Nanobody variants against a bacterial DUF7768 domain-containing protein

The starting design was a 120-residue nanobody (VHH) that sat against a helix and the C-terminal strand of its target, a bacterial DUF7768 domain-containing protein. Nothing was measured experimentally; all structures and binding effects here are computational predictions. Residues are numbered sequentially along each chain, not by an antibody scheme.

Target sequence: MKRVFICSPFAGDIERNVEVAKKLCRMAMDQGYAPFAPHLLYPRFVDDHDPQQRSAGISCGLAYMETCSEVWAFTGNGISKGMQQELSHAREIGQTIVEIHEVE

Starting design: QWQLVESGGGLVQAGGSLRLSCTASGFAVSDVISAWYRQTAGNEREWVAFIFTDGSIAYAKSVKGRFTISRDNAKNTVYLQMNSLKPEDTAVYYCATKSPNTGSPDNDHWGQGTPVTVSS

Along the strand, binder Ile57, Tyr59 and Lys61 made backbone hydrogen bonds with target Glu104, His101, Glu102 and Glu99, and Lys61 also formed a salt bridge with Glu99. Binder Trp47 lay against target Val98 and Ile100, and binder Lys64 against target His101. At the helix, binder Ile33, Phe50, Phe52, Lys98 and Asn101 gathered around target Met27, Asp30 and Gln31. Just past it, binder Pro105 rested on target Tyr33. Each candidate was made from and compared with the reference, meaning the best design up to that point.

With Phe52Asn in place in CDR2, the target was predicted to be engaged better than by the starting design. The phenylalanine had lain against target Met27, Asp30 and Gln31, whereas the asparagine hydrogen-bonded to Asp30. Binder Phe50 now reached target Met27, and binder Lys98 gained hydrogen bonds to the side chain and backbone of target Gln31. A bulky ring may have fitted this partly polar stretch of helix poorly, so that a smaller residue let its neighbours settle. This candidate became the reference.

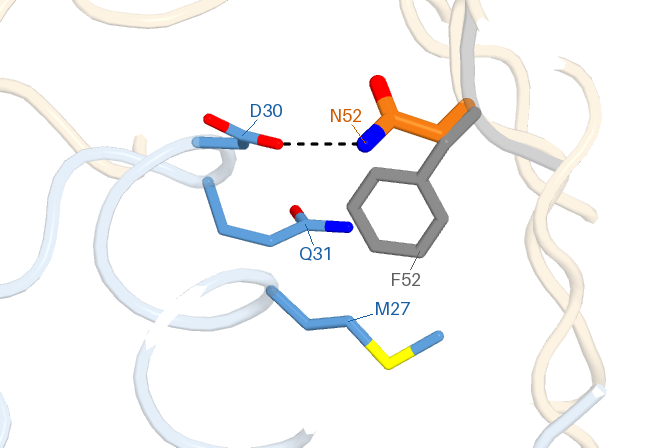
Phe52Asn beside target Met27, Asp30 and Gln31, with the old side chain gray, the new one orange and target residues blue. In every panel, a dashed line is a polar contact in that particular model; the text counts only contacts that most of the models share.

The computed verdict on Lys98Asn/Pro100Asn/Pro105Asn, all in CDR3, was greatly reduced binding. In the reference, Lys98 had hydrogen-bonded to target Gln31, Pro100 had grazed target Asp30, and Pro105 had rested on target Lys2 and Tyr33. The variant could not be placed reliably on the target, so its contacts were unknown. Removing two prolines may have loosened the loop while the shorter residue at 98 lost reach, but the effects could not be separated. The edits were dropped.

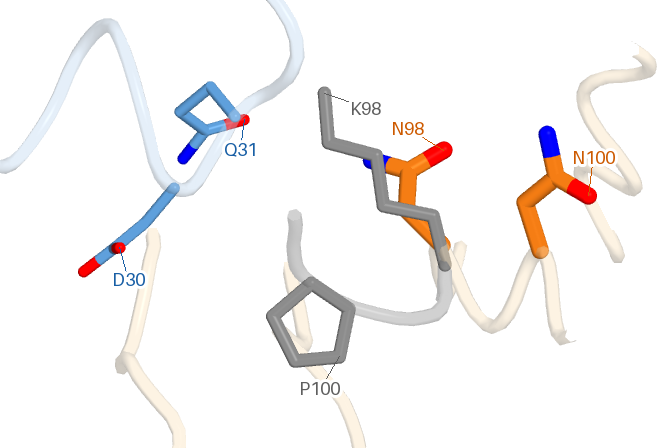
Lys98Asn and Pro100Asn, laid onto the reference pose, near target Asp30 and Gln31.

For the Ser56Phe variant, in CDR2, binding was expected to be weaker than the reference's. The serine had made only glancing contact with target Met27 and Glu104, and the much larger ring merely brushed Glu104. Binder Ala58 gained contact with target Met27, but binder Lys98 lost a hydrogen bond to target Gln31, and binder Asn101 lost a hydrogen bond and packing with target Asp30. The ring seemed to shift the interface without finding a surface of its own to cover. Ser56 stayed.

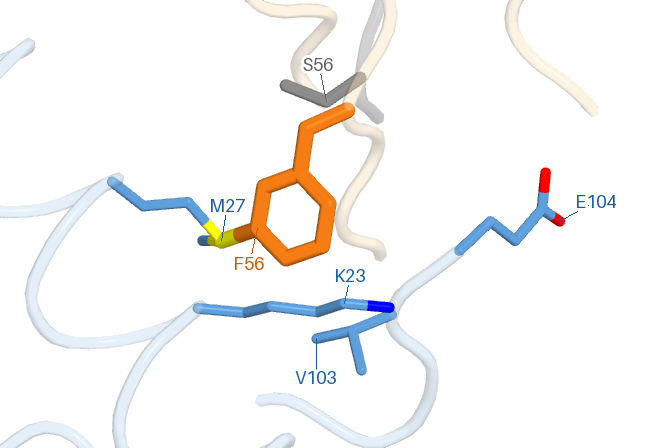
Ser56Phe with target Lys23, Met27, Val103 and Glu104.

The CDR2 variant Ile57Asp was predicted to show far weaker binding than the reference. Ile57 had paired its backbone with that of target Glu104, and with aspartate there no dependable bound arrangement emerged. Even a backbone contact can depend on the side chain: isoleucine is hydrophobic and favors an extended strand, and losing it may have undermined the pairing. A negative charge near the target's acidic C-terminus could have added to the cost. The edit was not kept.

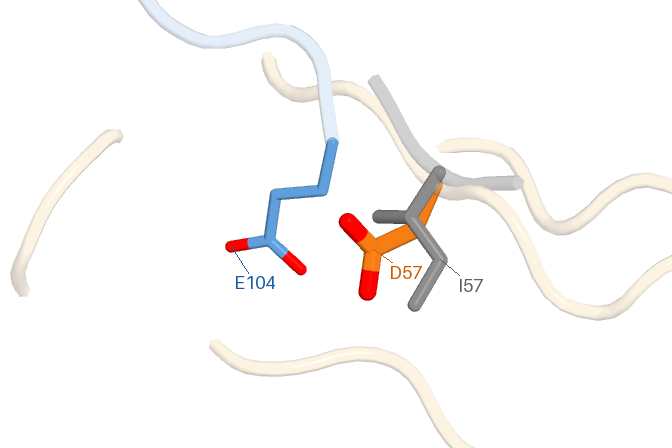
Ile57Asp, laid onto the reference pose, next to target Glu104.

The prediction was that Ser56Ala/Ile57Thr/Lys98Arg, spanning CDR2 and CDR3, weakened binding greatly. Ala56 brushed target Met27 and Glu104 as serine had, and Thr57 kept the backbone bond to Glu104. Arg98 still contacted the side chain of target Gln31 but lacked lysine's hydrogen bond to its backbone, and binder Asn101 lost a hydrogen bond and packing with target Asp30. A poorer fit at the helix end or the loss of isoleucine's hydrophobic bulk might have been responsible, though no one edit could be blamed. The reference stood.

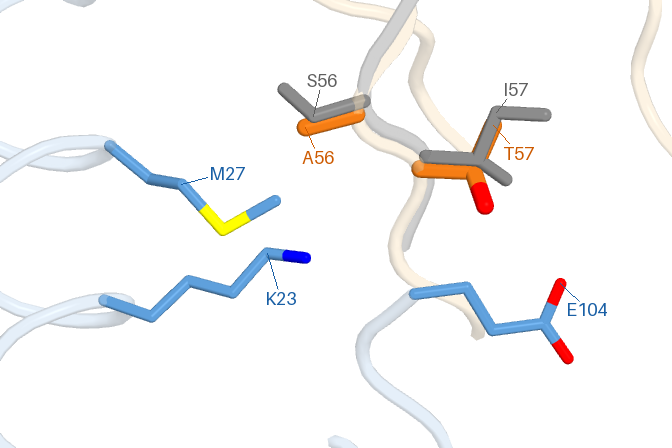
Ile57Thr and Ser56Ala with target Lys23, Met27 and Glu104.

With Asn107Tyr in CDR3, the modelled binder engaged the target better than the reference did. The asparagine had made no lasting contact, while the longer tyrosine hydrogen-bonded to target Gln31. Around it, binder Phe50 gained packing against target Trp72, and binder Asn52 moved its hydrogen bond from target Asp30 to Gln31. Asp30 also lost contacts with binder Ile33 and the Asn101 backbone, and now lay near the like charge of binder Asp54. Tyrosine's reach and the added aromatic packing apparently outweighed those costs. The edit was carried forward alongside Phe52Asn.

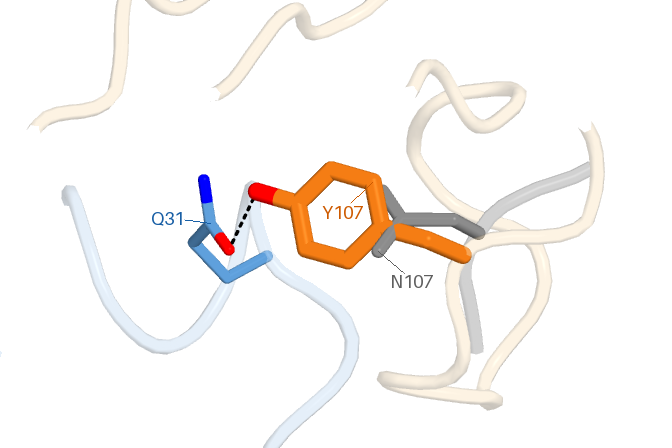
Asn107Tyr and target Gln31.

The computed verdict on Asn52Leu/Ser56Ala/Ser104Thr, in CDR2 and CDR3, was improved binding. Position 52 traded its hydrogen bond to target Gln31 for packing against target Met27 and Asp30. Ala56 only skimmed target Lys23, Met27 and Glu104, and Thr104, like the serine before it, skimmed target Gln31 and Gly32. Binder Ile33 regained target Asp30, while binder Lys98 kept only its bond to the Gln31 backbone. Leucine plausibly offered the methionine a nonpolar partner without phenylalanine's bulk, but its contribution was not isolated. All three edits entered the reference.

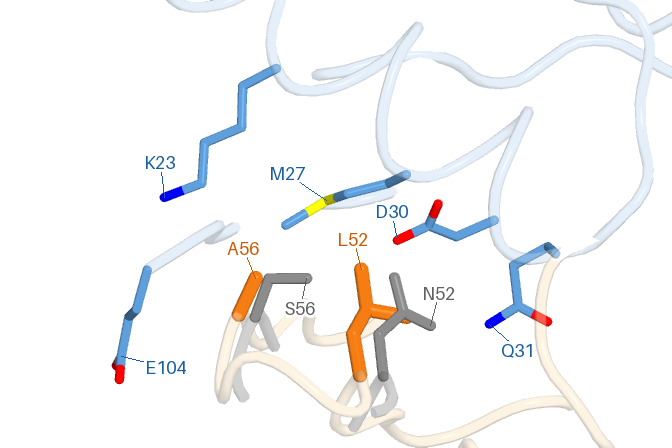
Asn52Leu and Ser56Ala among target Lys23, Met27, Asp30, Gln31 and Glu104.

For Tyr59Lys/Asn101Gly/Pro105Phe, also in CDR2 and CDR3, expected binding was far weaker than the reference's. Locally the changes looked harmless. Lys59 kept the strand pairing and added salt bridges to target Glu102 and Glu104, Gly101 kept the backbone bond to target Asp30, and Phe105 reached target Glu70 as well as Lys2 and Tyr33. Elsewhere, however, the binder lost the Ile33 contact with target Asp30, the Lys61 salt bridge to target Glu99 and the Tyr107 hydrogen bond to target Gln31. Adding a glycine and removing a proline may have unsettled CDR3. None of the edits was retained.

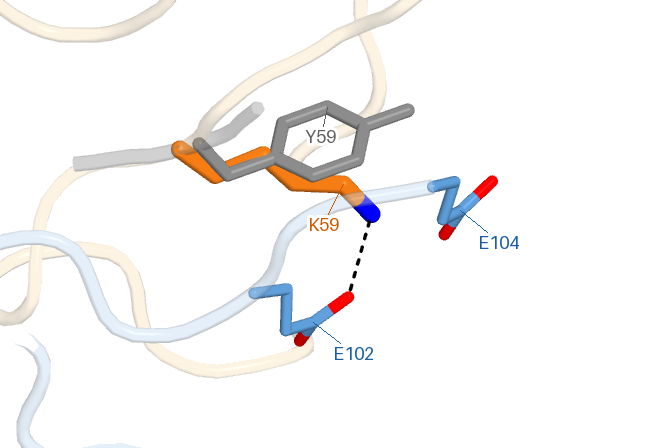
Tyr59Lys with target Glu102 and Glu104.

The Gly103Met variant, in CDR3, was predicted to show binding on par with the reference. Glycine had lightly touched target Met1 and Gly32, and methionine settled against Met1. Chain ends are often mobile, so extra contact with the target's first residue may have been worth little. The reference kept Gly103.

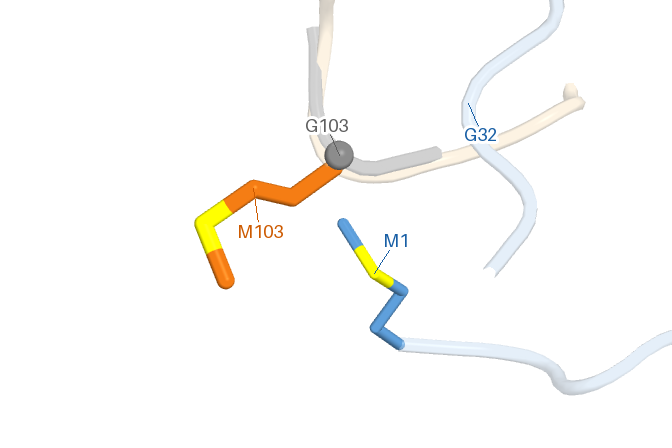
Gly103Met near target Met1 and Gly32.

The expectation for Tyr107Val was that it weakened binding sharply. Tyrosine's hydrogen bond to target Gln31 disappeared, and valine found no stable contact in its place. Binder Phe50 lost target Trp72 and binder Ile33 lost target Asp30, although binder Lys98 regained packing against Gln31. Like the original asparagine, valine was probably too short to span the gap. Tyr107 stayed.

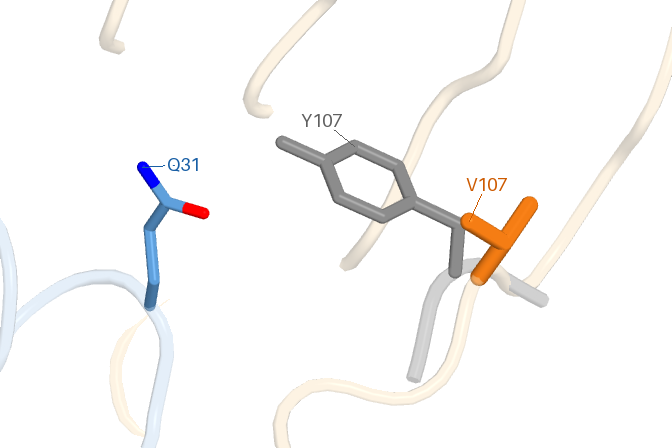
Tyr107Val and target Gln31.

With Ile57Ala/Asn101Trp/Pro105Leu in place, predicted engagement of the target was far worse than with the reference. The replaced residues had supplied backbone bonds to target Glu104 and Asp30 and packing against target Lys2 and Tyr33. No trustworthy complex was obtained for the variant. Positions 57 and 105 had both featured in earlier setbacks, but this candidate could not show which edit mattered most, and it was set aside.

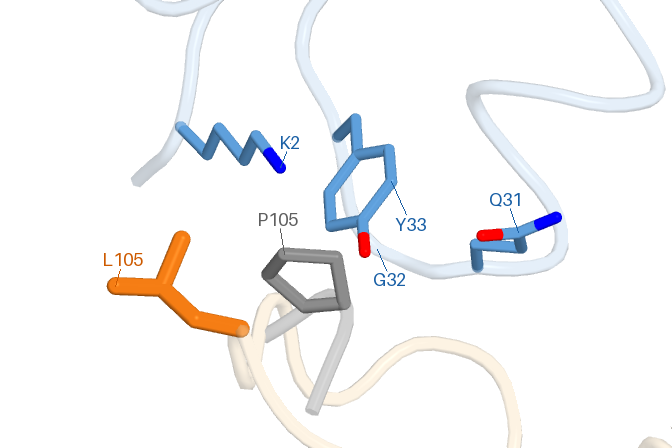
Pro105Leu with target Lys2, Gln31, Gly32 and Tyr33.

The computed verdict on Tyr107Thr was much reduced binding. The edit removed the side chain that had hydrogen-bonded to target Gln31, and the binder's placement became uncertain. Threonine also carries a hydroxyl, but holds it close to the backbone, which suggested that tyrosine's length and ring mattered beyond simply offering a polar group. The reference was unchanged.

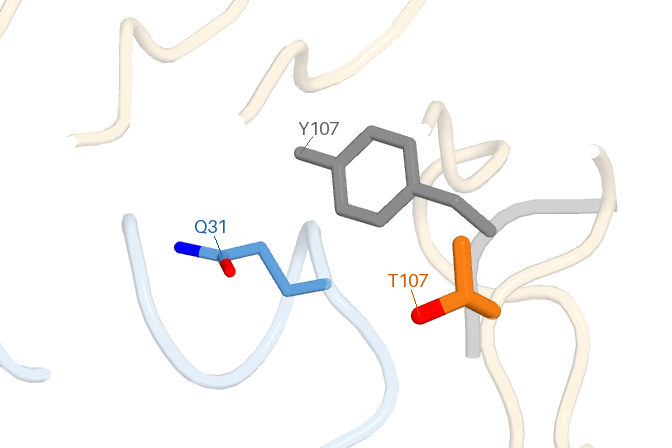
Tyr107Thr, laid onto the reference pose, with target Gln31.

For the CDR3 variant Asn101His, binding was expected to be about level with the reference's. The histidine preserved the backbone bond to target Asp30 and added a further hydrogen bond and packing with the same residue. These brought no clear benefit, perhaps because a polar contact must repay the cost of displacing water. Asn101 was retained.

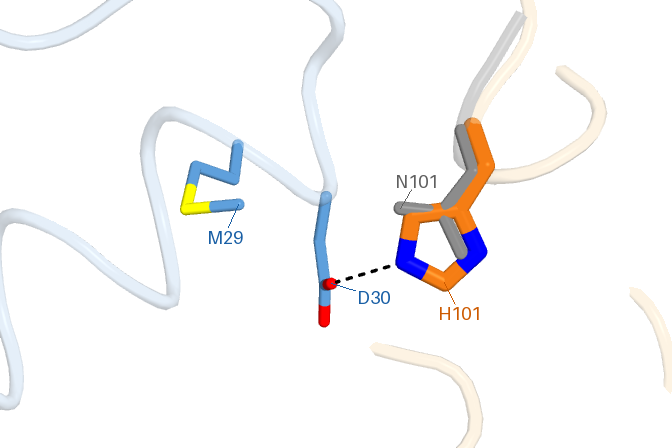
Binder edit Asn101His beside target Met29 and Asp30.

Tyr59Lys on its own was predicted to bind about as well as the reference. Like tyrosine, lysine made backbone bonds to target His101 and Glu102 and lay against Glu102. It added salt bridges to target Glu102 and Glu104, and binder Asp54 no longer sat close to target Asp30. Exposed salt bridges often yield little in water, which may explain the tie. The result pointed to the CDR3 edits, or to the combination, as the trouble in Tyr59Lys/Asn101Gly/Pro105Phe. Tyr59 stayed.

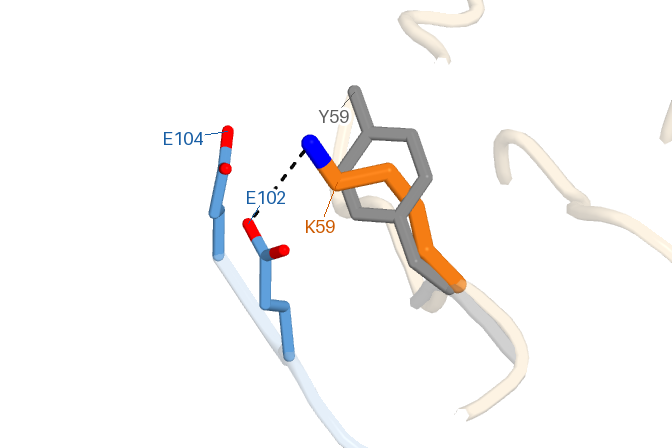
Tyr59Lys alongside target Glu102 and Glu104.

The prediction for Pro105Leu alone was that it weakened binding severely. Proline had rested on target Lys2 and Tyr33, and the leucine variant had no well-defined position on the target. Leucine is nonpolar too, so the likely loss was proline's compact ring and its restraint on the CDR3 backbone. That reading also fitted the combined candidates carrying asparagine, phenylalanine or leucine here. The edit was dropped.

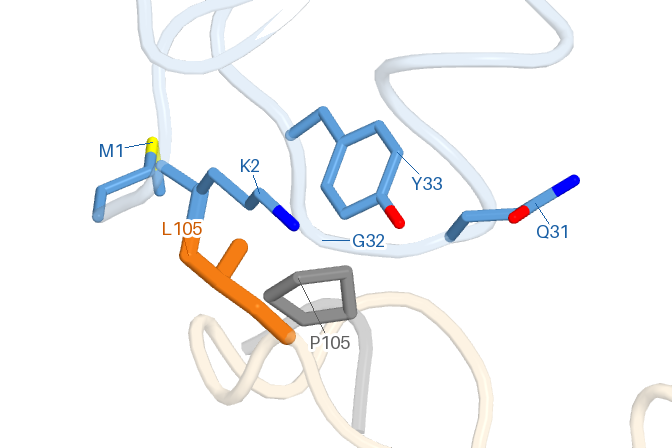
Pro105Leu near target Met1, Lys2, Gln31, Gly32 and Tyr33.

With Ala28Thr/Gly103Pro/Thr104Ser in place, the target was predicted to be engaged about as well as by the reference. Position 28, in CDR1, made no persistent contact with either side chain. In CDR3, position 103 still grazed target Met1 and Gly32, and position 104 still grazed target Gln31 and Gly32. These peripheral sites appeared tolerant, although offsetting effects could not be excluded. The edits were not carried forward.

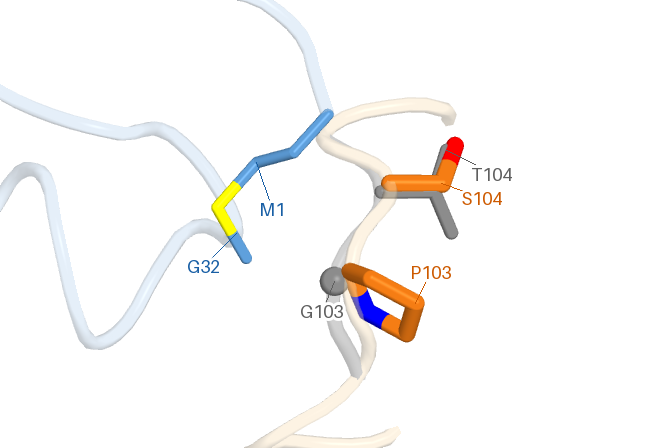
Gly103Pro and Thr104Ser with target Met1 and Gly32.

The best design overall was the reference established by Asn52Leu/Ser56Ala/Ser104Thr, which differed from the start by Phe52Leu/Ser56Ala/Ser104Thr/Asn107Tyr. Its predicted binding was far better than the starting design's, and its interface was modelled with confidence.

Final design: QWQLVESGGGLVQAGGSLRLSCTASGFAVSDVISAWYRQTAGNEREWVAFILTDGAIAYAKSVKGRFTISRDNAKNTVYLQMNSLKPEDTAVYYCATKSPNTGTPDYDHWGQGTPVTVSS

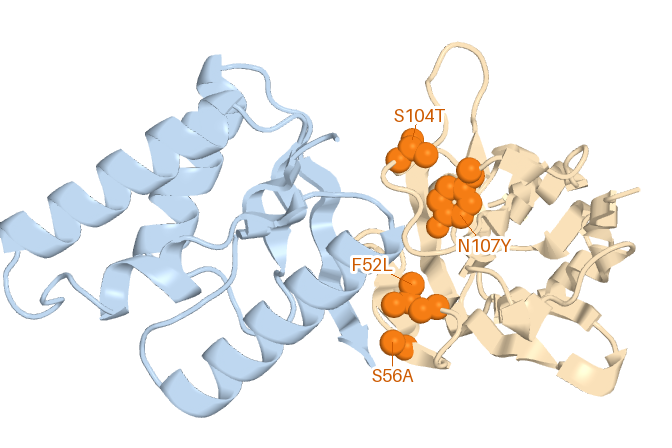
The whole final complex, with the target pale blue, the binder pale orange and side chains that differ from the start as orange spheres.

Taken together, the predictions favored a binder that held both the target's C-terminal strand and the helix around target Met27, Asp30 and Gln31. The strand was held by backbone pairing from binder positions 57, 59 and 61, flanked by Trp47 and Lys64. Hydrophobic isoleucine was preferred at 57, while 59 accepted tyrosine or lysine. At the helix, beside binder Ile33, Phe50 and Lys98, the predictions favored something smaller than phenylalanine at 52, with leucine in the best design, and a tyrosine at 107 long enough to reach target Gln31. Proline was favored at 105, against target Lys2 and Tyr33.

The changes to avoid, by these predictions, were an aspartate at binder position 57, a bulky ring at 56, a short side chain at 107 and replacement of Pro105. Binder Lys98 was changed only in combinations, both unfavorable, so keeping it was the cautious choice. Extra contacts from binder positions 59, 101 and 103 brought no clear gain in predicted binding.